Substitutions in a minibinder against EIIAB-Man

The target is EIIAB-Man from Megamonas.

Target sequence: MIGIIVTGHGRFASGLASSIEVIAGKQDKFEAIDFPVGSTNTDLAEELKQAVERLDCSDIIFCTDIAGGTPFNQSVILSTHLANSKVISGTNIPVLLEALFSRTNQTASSLAEILVDSHQSRIQVFQSRSTPTNISKLAGGIGE

Starting binder: SRAELERRLDADQASYEKNRALYIKYTSGKGFQDPANRDVIQILERAMGRSLEFIAAFKEALAQ

In silico complex, binder last:
């Protein structure tokens, strides 16, 4: 089983975890670790270590907010002591949902590849035009 | 081993059924009233597709 740790500045992690619970319900092997004002690098490093211990998983994926930030850097440091782990940045709700829904029978490495491959389409601009221009393509798709 | 393949098959079947239950919730008539549900539905479709591929592979391996 892959354990998932989400971590980021302020209430990034707990905020995303609250949204996940609304959308998908409670999730096992899923930890949220915030890095609020007043917390130190050492405080966070200890919280992340304790989260890994609570998860008790063979594989860990760290889902962080910003590459090069403290949550990212502390996750990378901790990952060097783990046999099977990956650290990603730029985490959002679609990324977490993909991870949570797809992690069965994956490794940390193969799940990270899935997340990178699918992430490109997660930010979209609303477009008022939702159909008619491609009526022939829609009809063809139905007939295939 | 056979026991490992059976455990992996059971895990993928359980995951598939869990995702399918959520998929039905979001694809029922209430679900597509919110355009944001489209992304959740697509993610579930990909996850369910991966599970079906693993289920088929594990069943084939167990048949040998």
């Amino acid at each position: 089983m892959i354990g998932i740790i989400v971590t980021g500045h302020g209430r990034f992690a707990s905020g995303l975890a609250s949204s996940i619970e609304v959308i998908a319900g409670k999730q096992d092997k899923f930890e949220a670790i915030d890095f609020p004002v007043g917390s130190t690098n050492t405080d966070l490093a200890e919280e992340l270590k304790q989260a890994v211990e609570r998860l008790d998983c063979s594989d860990i994926i760290f889902c962080t907010d910003i590459a090069g930030g403290t949550p990212f850097n502390q996750s990378v440091i901790l990952s060097t002591h783990l046999a099977n782990s990956k650290v990603i940045s730029g985490t959002n709700i679609p990324v977490l949902l993909e991870a949570l829904f797809s992690r069965t029978n994956q490794t940390a490495s193969s799940l990270a590849e899935i997340l990178v491959d699918s992430h490109q389409s997660r930010i979209q601009v609303f477009q008022s035009r939702s159909t008619p221009t491609n009526i022939s393509k829609l009809a063809g798709g139905i007939g295939e | 081993s056979r026991a490992e393949l059976e455990r992996r098959l059971d895990a993928d079947q359980a995951s598939y059924e869990k995702n399918r239950a959520l998929y039905i919730k979001y694809t029922s008539g209430k679900g597509f009233q919110d355009p944001a549900n489209r992304d959740v539905i697509q993610i579930l479709e990909r996850a369910m597709g991966r599970s079906l591929e693993f289920i088929a592979a594990f069943k084939e391996a167990l048949a040998q």

All structures and binding effects here are computed predictions rather than experimental measurements.

The first mutant, Phe32Arg, changes a binder loop residue that makes no lasting contact with the target. With it, the binder is expected to bind more tightly than the starting design. Arg32 finds no steady partner either, and binder Val40 loses its contact with target Ile23, so the contacts do not explain the gain. This mutant becomes the reference, the design on which further substitutions are made.

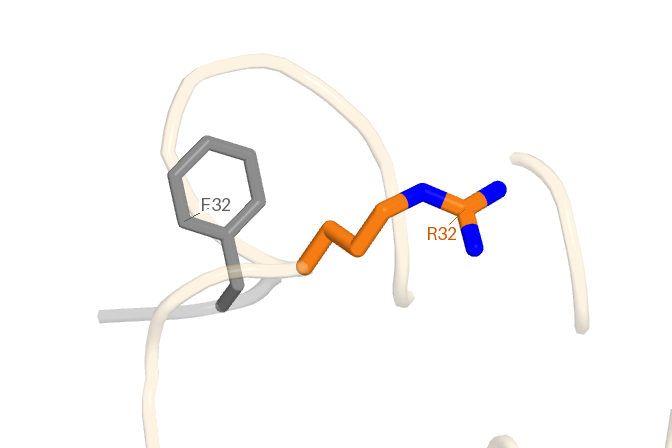
Phe32Arg, with the old side chain gray and the new one orange; target residues, otherwise blue, are too distant to appear. Each close-up shows one of several predicted models, with close polar atoms joined by dashes; the text goes by what most predictions agree on, which may be fewer bonds.

Asp10Ala and Glu17Arg in helix 1 come with Glu45Met in helix 2, replacing acidic residues that have no steady target partners. Predicted engagement falls far below the reference, and the binder cannot be placed reliably. The shift in charge may matter, but the substitutions cannot be separated.

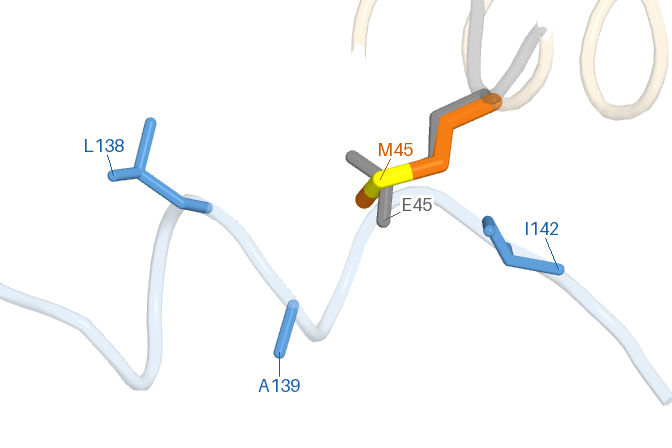
Glu45Met, overlaid on the reference pose, with target Leu138, Ala139 and Ile142.

Asn19Lys replaces a helix 1 residue that hydrogen-bonds to the backbone of target Phe101. The predicted effect on binding, judged against the reference, is a reduction. Lysine rests against Phe101 without that bond, probably being too long to reproduce it. Binder Ser15 and Ala47 also lose their packing against target Thr104 and Ser102, respectively.

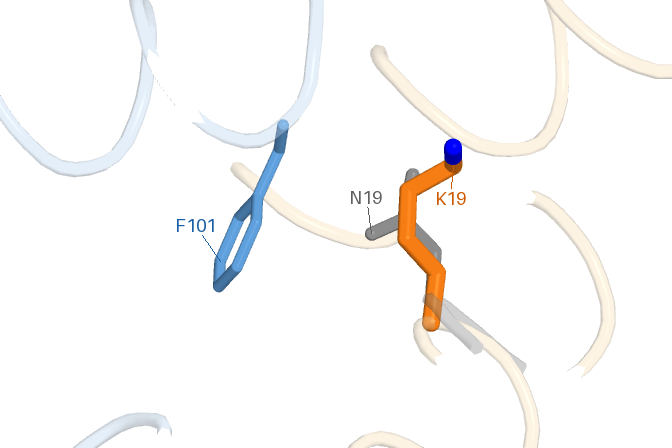
Asn19Lys beside target Phe101.

Lys18Gln in helix 1 joins Arg38Phe and Glu45Met in helix 2, all at positions without persistent target contact. With these, the binder is expected to bind much less tightly. No dependable complex emerges, and the recurring Glu45Met is only a suspect.

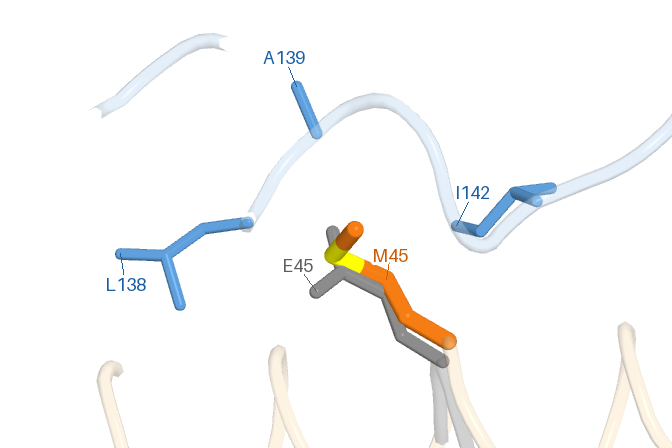
Glu45Met, superimposed on the reference pose, near target Leu138, Ala139 and Ile142.

Leu44Val shortens a helix 2 side chain that lies against target Phe101. Modelled engagement is reduced relative to the reference. Valine still touches Phe101, but may cover it less well, and its beta branch generally suits a helix less than leucine does.

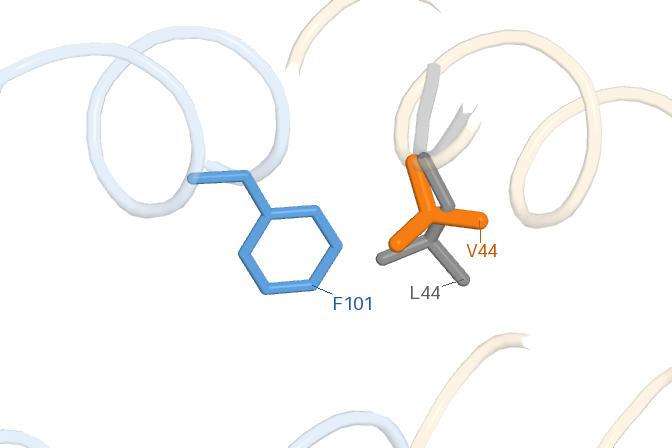
Leu44Val beside target Phe101.

Arg8Ile and Tyr16Asp in helix 1 accompany Glu45Lys in helix 2. Of the original residues, only Arg8 reaches the target, grazing Asn105. The computed effect on binding is a large reduction, with no reliable pose. Every mutant lacking Glu45 fares badly, suggesting an indirect role, though none tests it alone.

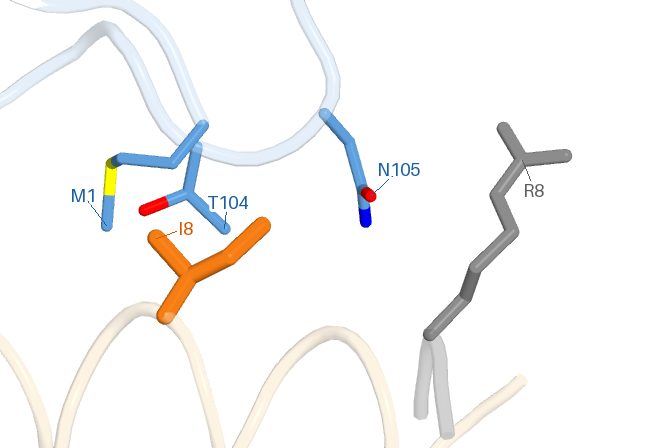
Arg8Ile, overlaid on the reference pose, with target Met1, Thr104 and Asn105.

Ala47Ile enlarges a helix 2 residue nestled against target Phe101 and Ser102. With isoleucine, the binder is expected to bind far less tightly. Its placement becomes uncertain, probably because a space suited to a methyl group cannot take a branched side chain.

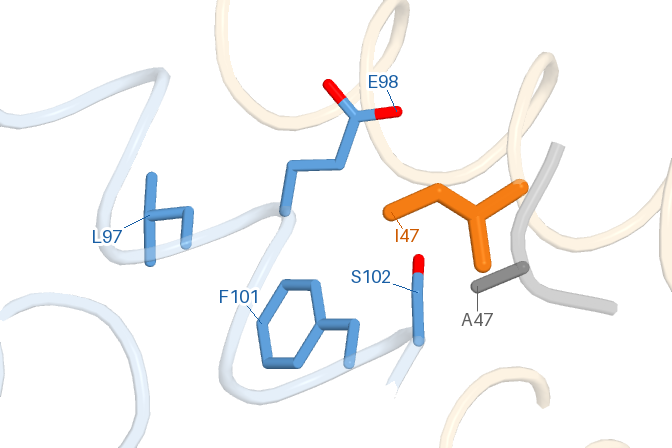
Ala47Ile among target Leu97, Glu98, Phe101 and Ser102.

Arg38Tyr alters a helix 2 residue with no regular target partner. Predicted engagement is comparable to the reference. Tyrosine makes no lasting contact either, which may explain the tolerance, and the reference keeps Arg38.

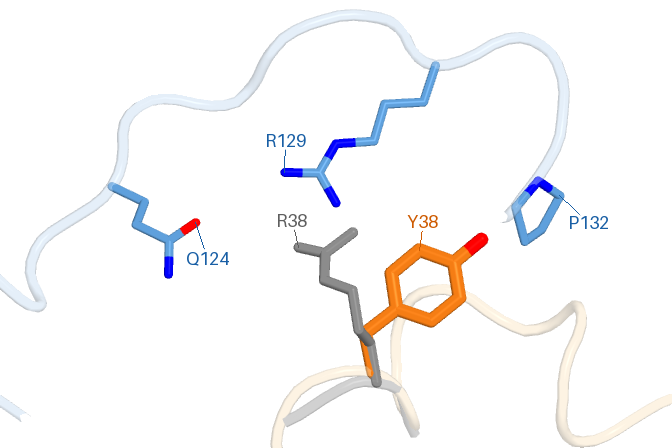
Arg38Tyr with target Gln124, Arg129 and Pro132.

Asp12Gln, Lys30Gly and Asp39Glu come together. Asp12 in helix 1 touches and hydrogen-bonds to target Asn105, Lys30 in the loop has no steady partner, and Asp39 in helix 2 just brushes target Pro94. The predicted effect on binding, judged against the reference, is an improvement. Gln12 keeps a hydrogen bond to Asn105 while lying against target Thr104 and bonding to its backbone. Glu39 settles against Pro94, and binder Phe54 gains contact with target Gln106. The extra methylene at positions 12 and 39 plausibly supplies useful reach, though no substitution can be credited alone. All three pass into the new reference alongside Arg32.

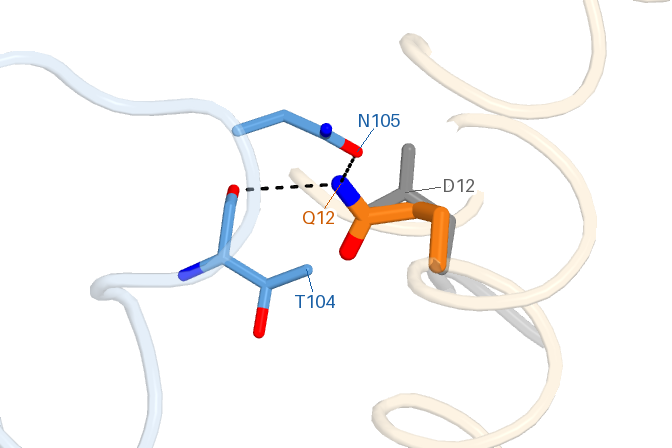
Asp12Gln beside target Thr104 and Asn105.

Ala47Phe puts an aromatic ring where the binder's alanine meets target Phe101 and Ser102. With it, the binder is expected to bind much less tightly. Phe47 touches the same partners, but binder Gln12 and Asn19 lose their hydrogen bonds to the target backbone, and binder Phe54 loses target Asn105. The ring seems to wedge the surfaces apart.

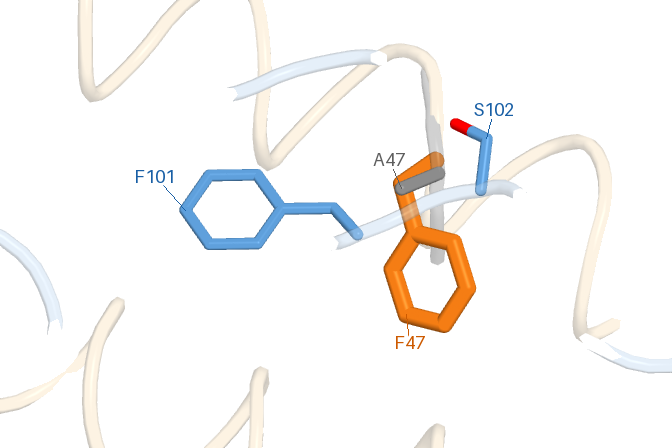
Ala47Phe beside target Phe101 and Ser102.

Tyr23Ile in helix 1 is combined with Pro35Gln and Ile43Val in helix 2. Of these, only Ile43 has steady target contacts, spanning Pro94, Leu97, Glu98 and Phe101. Modelled engagement is lower than for the reference. Val43 no longer reaches Pro94, a plausible cost of losing a methyl group, although the other substitutions may contribute.

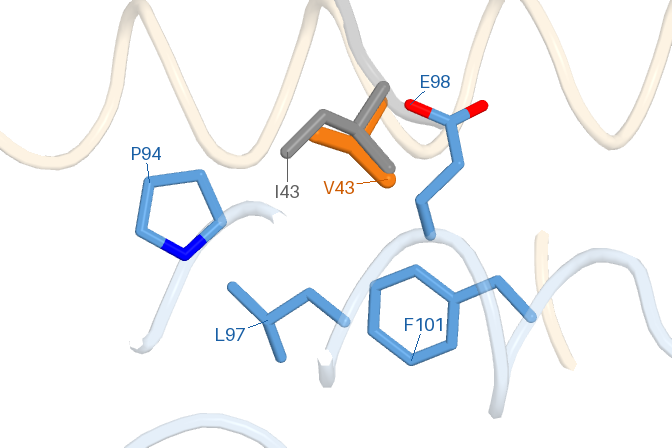
Ile43Val among target Pro94, Leu97, Glu98 and Phe101.

Arg46Met replaces a helix 2 residue that forms a salt bridge with target Glu98. The computed effect on binding is a large reduction. No trustworthy pose remains, presumably because uncharged methionine cannot pair with the carboxylate.

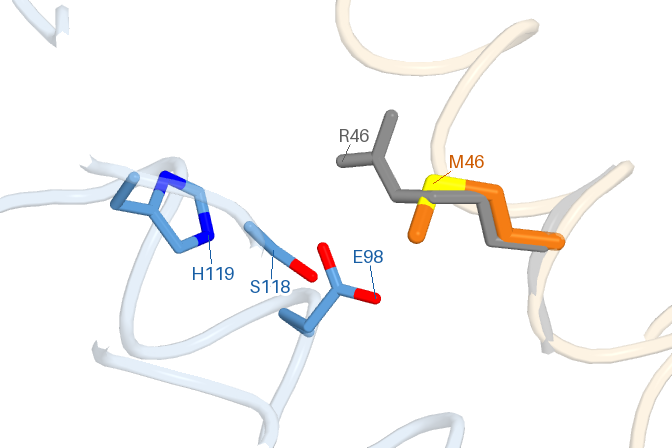
Arg46Met, overlaid on the reference pose, with target Glu98, Ser118 and His119.

Arg46Lys changes the same salt-bridging residue while keeping its charge. With lysine, the binder is expected to bind far less tightly. Lys46 only skims target Glu98 and Ser118, the binder shifts, and its Ala47 and Phe54 lose target Ser102 and Gln106, respectively. The site apparently needs arginine's reach and broad guanidinium group as well as its charge.

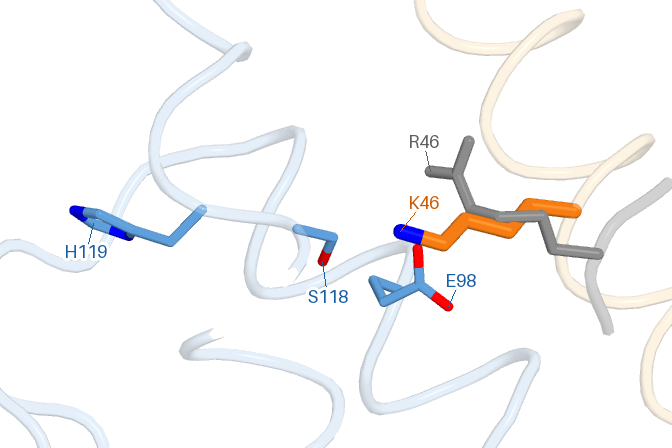
Arg46Lys with target Glu98, Ser118 and His119.

Asn19Leu swaps the binder amide bonded to the backbone of target Phe101 for a similarly sized hydrocarbon. Predicted engagement is greatly reduced relative to the reference, and the binding mode is unresolved. Taken with the lysine mutant, this points to the hydrogen bond as what matters here.

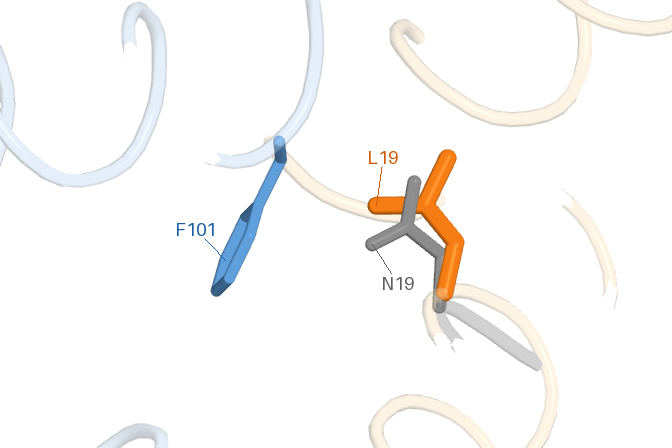
Asn19Leu, superimposed on the reference pose, beside target Phe101.

Ala11Thr and Lys25Leu in helix 1 accompany Ala47Leu. Binder Ala11 grazes target Thr104, Lys25 lightly touches target Val22 and Ile23, and Ala47 fits against target Phe101 and Ser102. The modelled effect on binding is a large reduction, without a credible pose. Crowding by Leu47 would match the single substitutions there, but is not isolated.

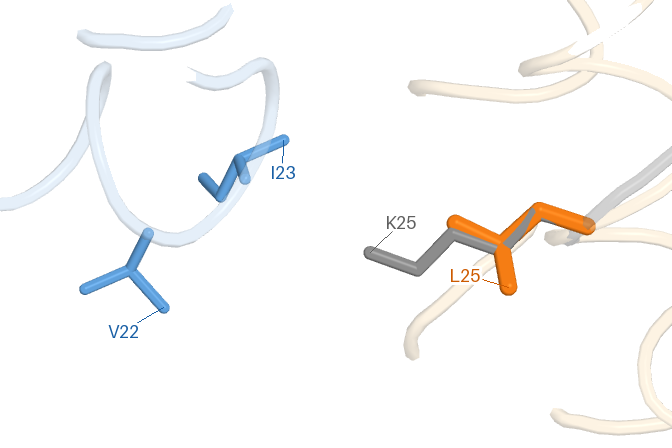
Lys25Leu, overlaid on the reference pose, with target Val22 and Ile23.

Arg32Phe restores the starting loop residue in place of an arginine with no steady target contact. With this reversal, the binder is expected to bind much less tightly. It can no longer be positioned with confidence. This reinforces the preference for arginine, perhaps a matter of long-range electrostatics or loop conformation, since no contact accounts for it.

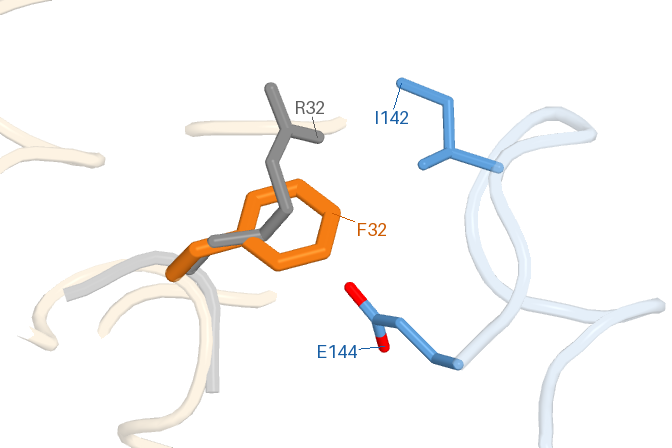
Arg32Phe, superimposed on the reference pose, with target Ile142 and Glu144.

Phe58Asn removes a helix 2 ring that leans on target Asn105. Predicted engagement is comparable to the reference. Asn58 has no stable partner and binder Phe54 loses target Gln106, so these contacts appear dispensable. The reference retains Phe58.

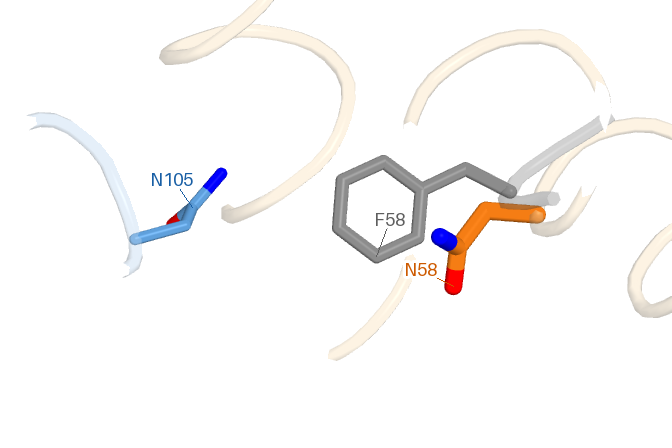
Phe58Asn with target Asn105.

Lys18Arg, Ala47Thr and Arg50Glu are made together. Binder Lys18 brushes target Lys26 and Gln27, and Ala47 meets target Phe101 and Ser102. Arg50, in helix 2, forms a salt bridge with target Glu98, hydrogen-bonds to Ser102 and lies against Ile114. The computed effect on binding is a large reduction, with no well-defined complex. Glu50 probably repels Glu98, and Thr47 may crowd its site, but their shares are unknown.

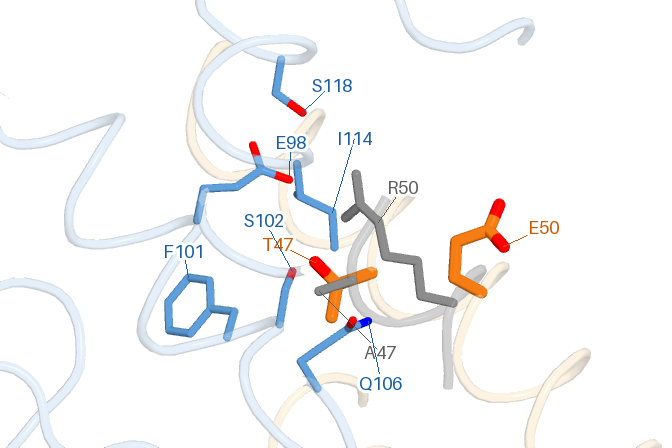
Arg50Glu and Ala47Thr, overlaid on the reference pose, near target Glu98, Phe101, Ser102 and Ile114.

Ile43Arg introduces a charge where the binder's isoleucine covers target Pro94, Leu97, Glu98 and Phe101. With arginine, the binder is expected to bind far less tightly. No convincing pose results. Despite the nearby Glu98, this largely nonpolar patch probably cannot accommodate a long, charged side chain.

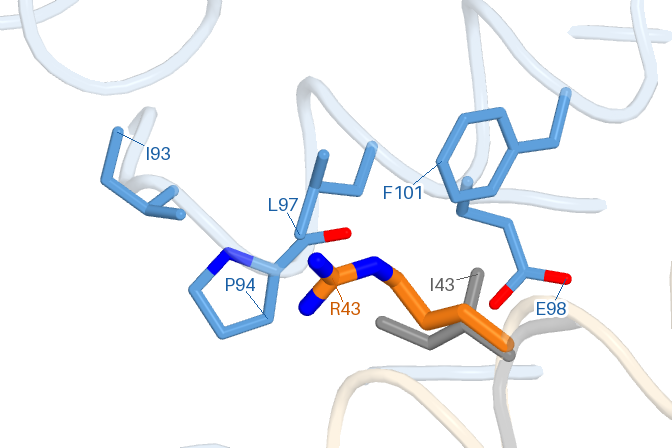
Ile43Arg, superimposed on the reference pose, among target Ile93, Pro94, Leu97, Glu98 and Phe101.

The best design overall carries Asp12Gln, Lys30Gly, Phe32Arg and Asp39Glu. It is predicted to bind far better than the starting design, and its interface is modelled with confidence.

Final binder: SRAELERRLDAQQASYEKNRALYIKYTSGGGRQDPANREVIQILERAMGRSLEFIAAFKEALAQ

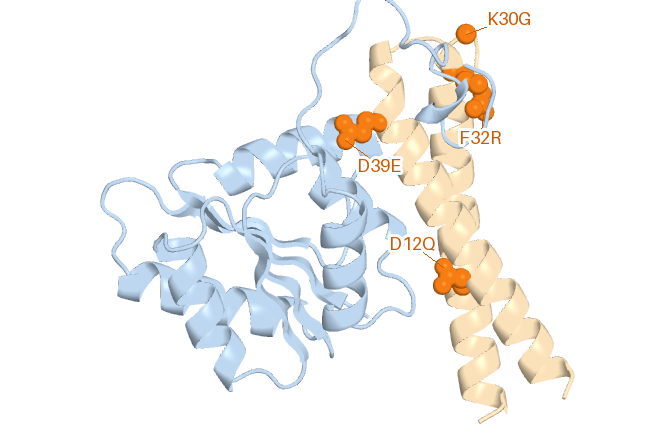
The final complex, with the target pale blue, the binder pale orange and side chains that differ from the start as orange spheres.

The predictions favor a binder that fits closely around target Phe101 and neighboring Pro94 and Leu97. Binder Ile43 and Leu44 supply full-length aliphatic side chains, while position 47 does best with alanine. Binder Leu22 also meets Phe101, though it is never varied. Beside this patch, target Glu98 prefers arginine at binder position 46, and probably at 50 too.

Along helix 1, the predictions favor polar side chains that reach the target backbone: Asn19 most clearly, and Gln12 in the company of Gly30 and Glu39. They also favor Arg32 in the loop, for reasons the contacts leave open, while positions 38 and 58 each tolerate the single substitution tried. The things to avoid are bulk at 47, charge at 43, shortening at 44 and perhaps 43, loss of the amide at 19, and even lysine at 46. More tentatively, it is safer to keep Glu45 and to place no acidic residue at 50, opposite target Glu98.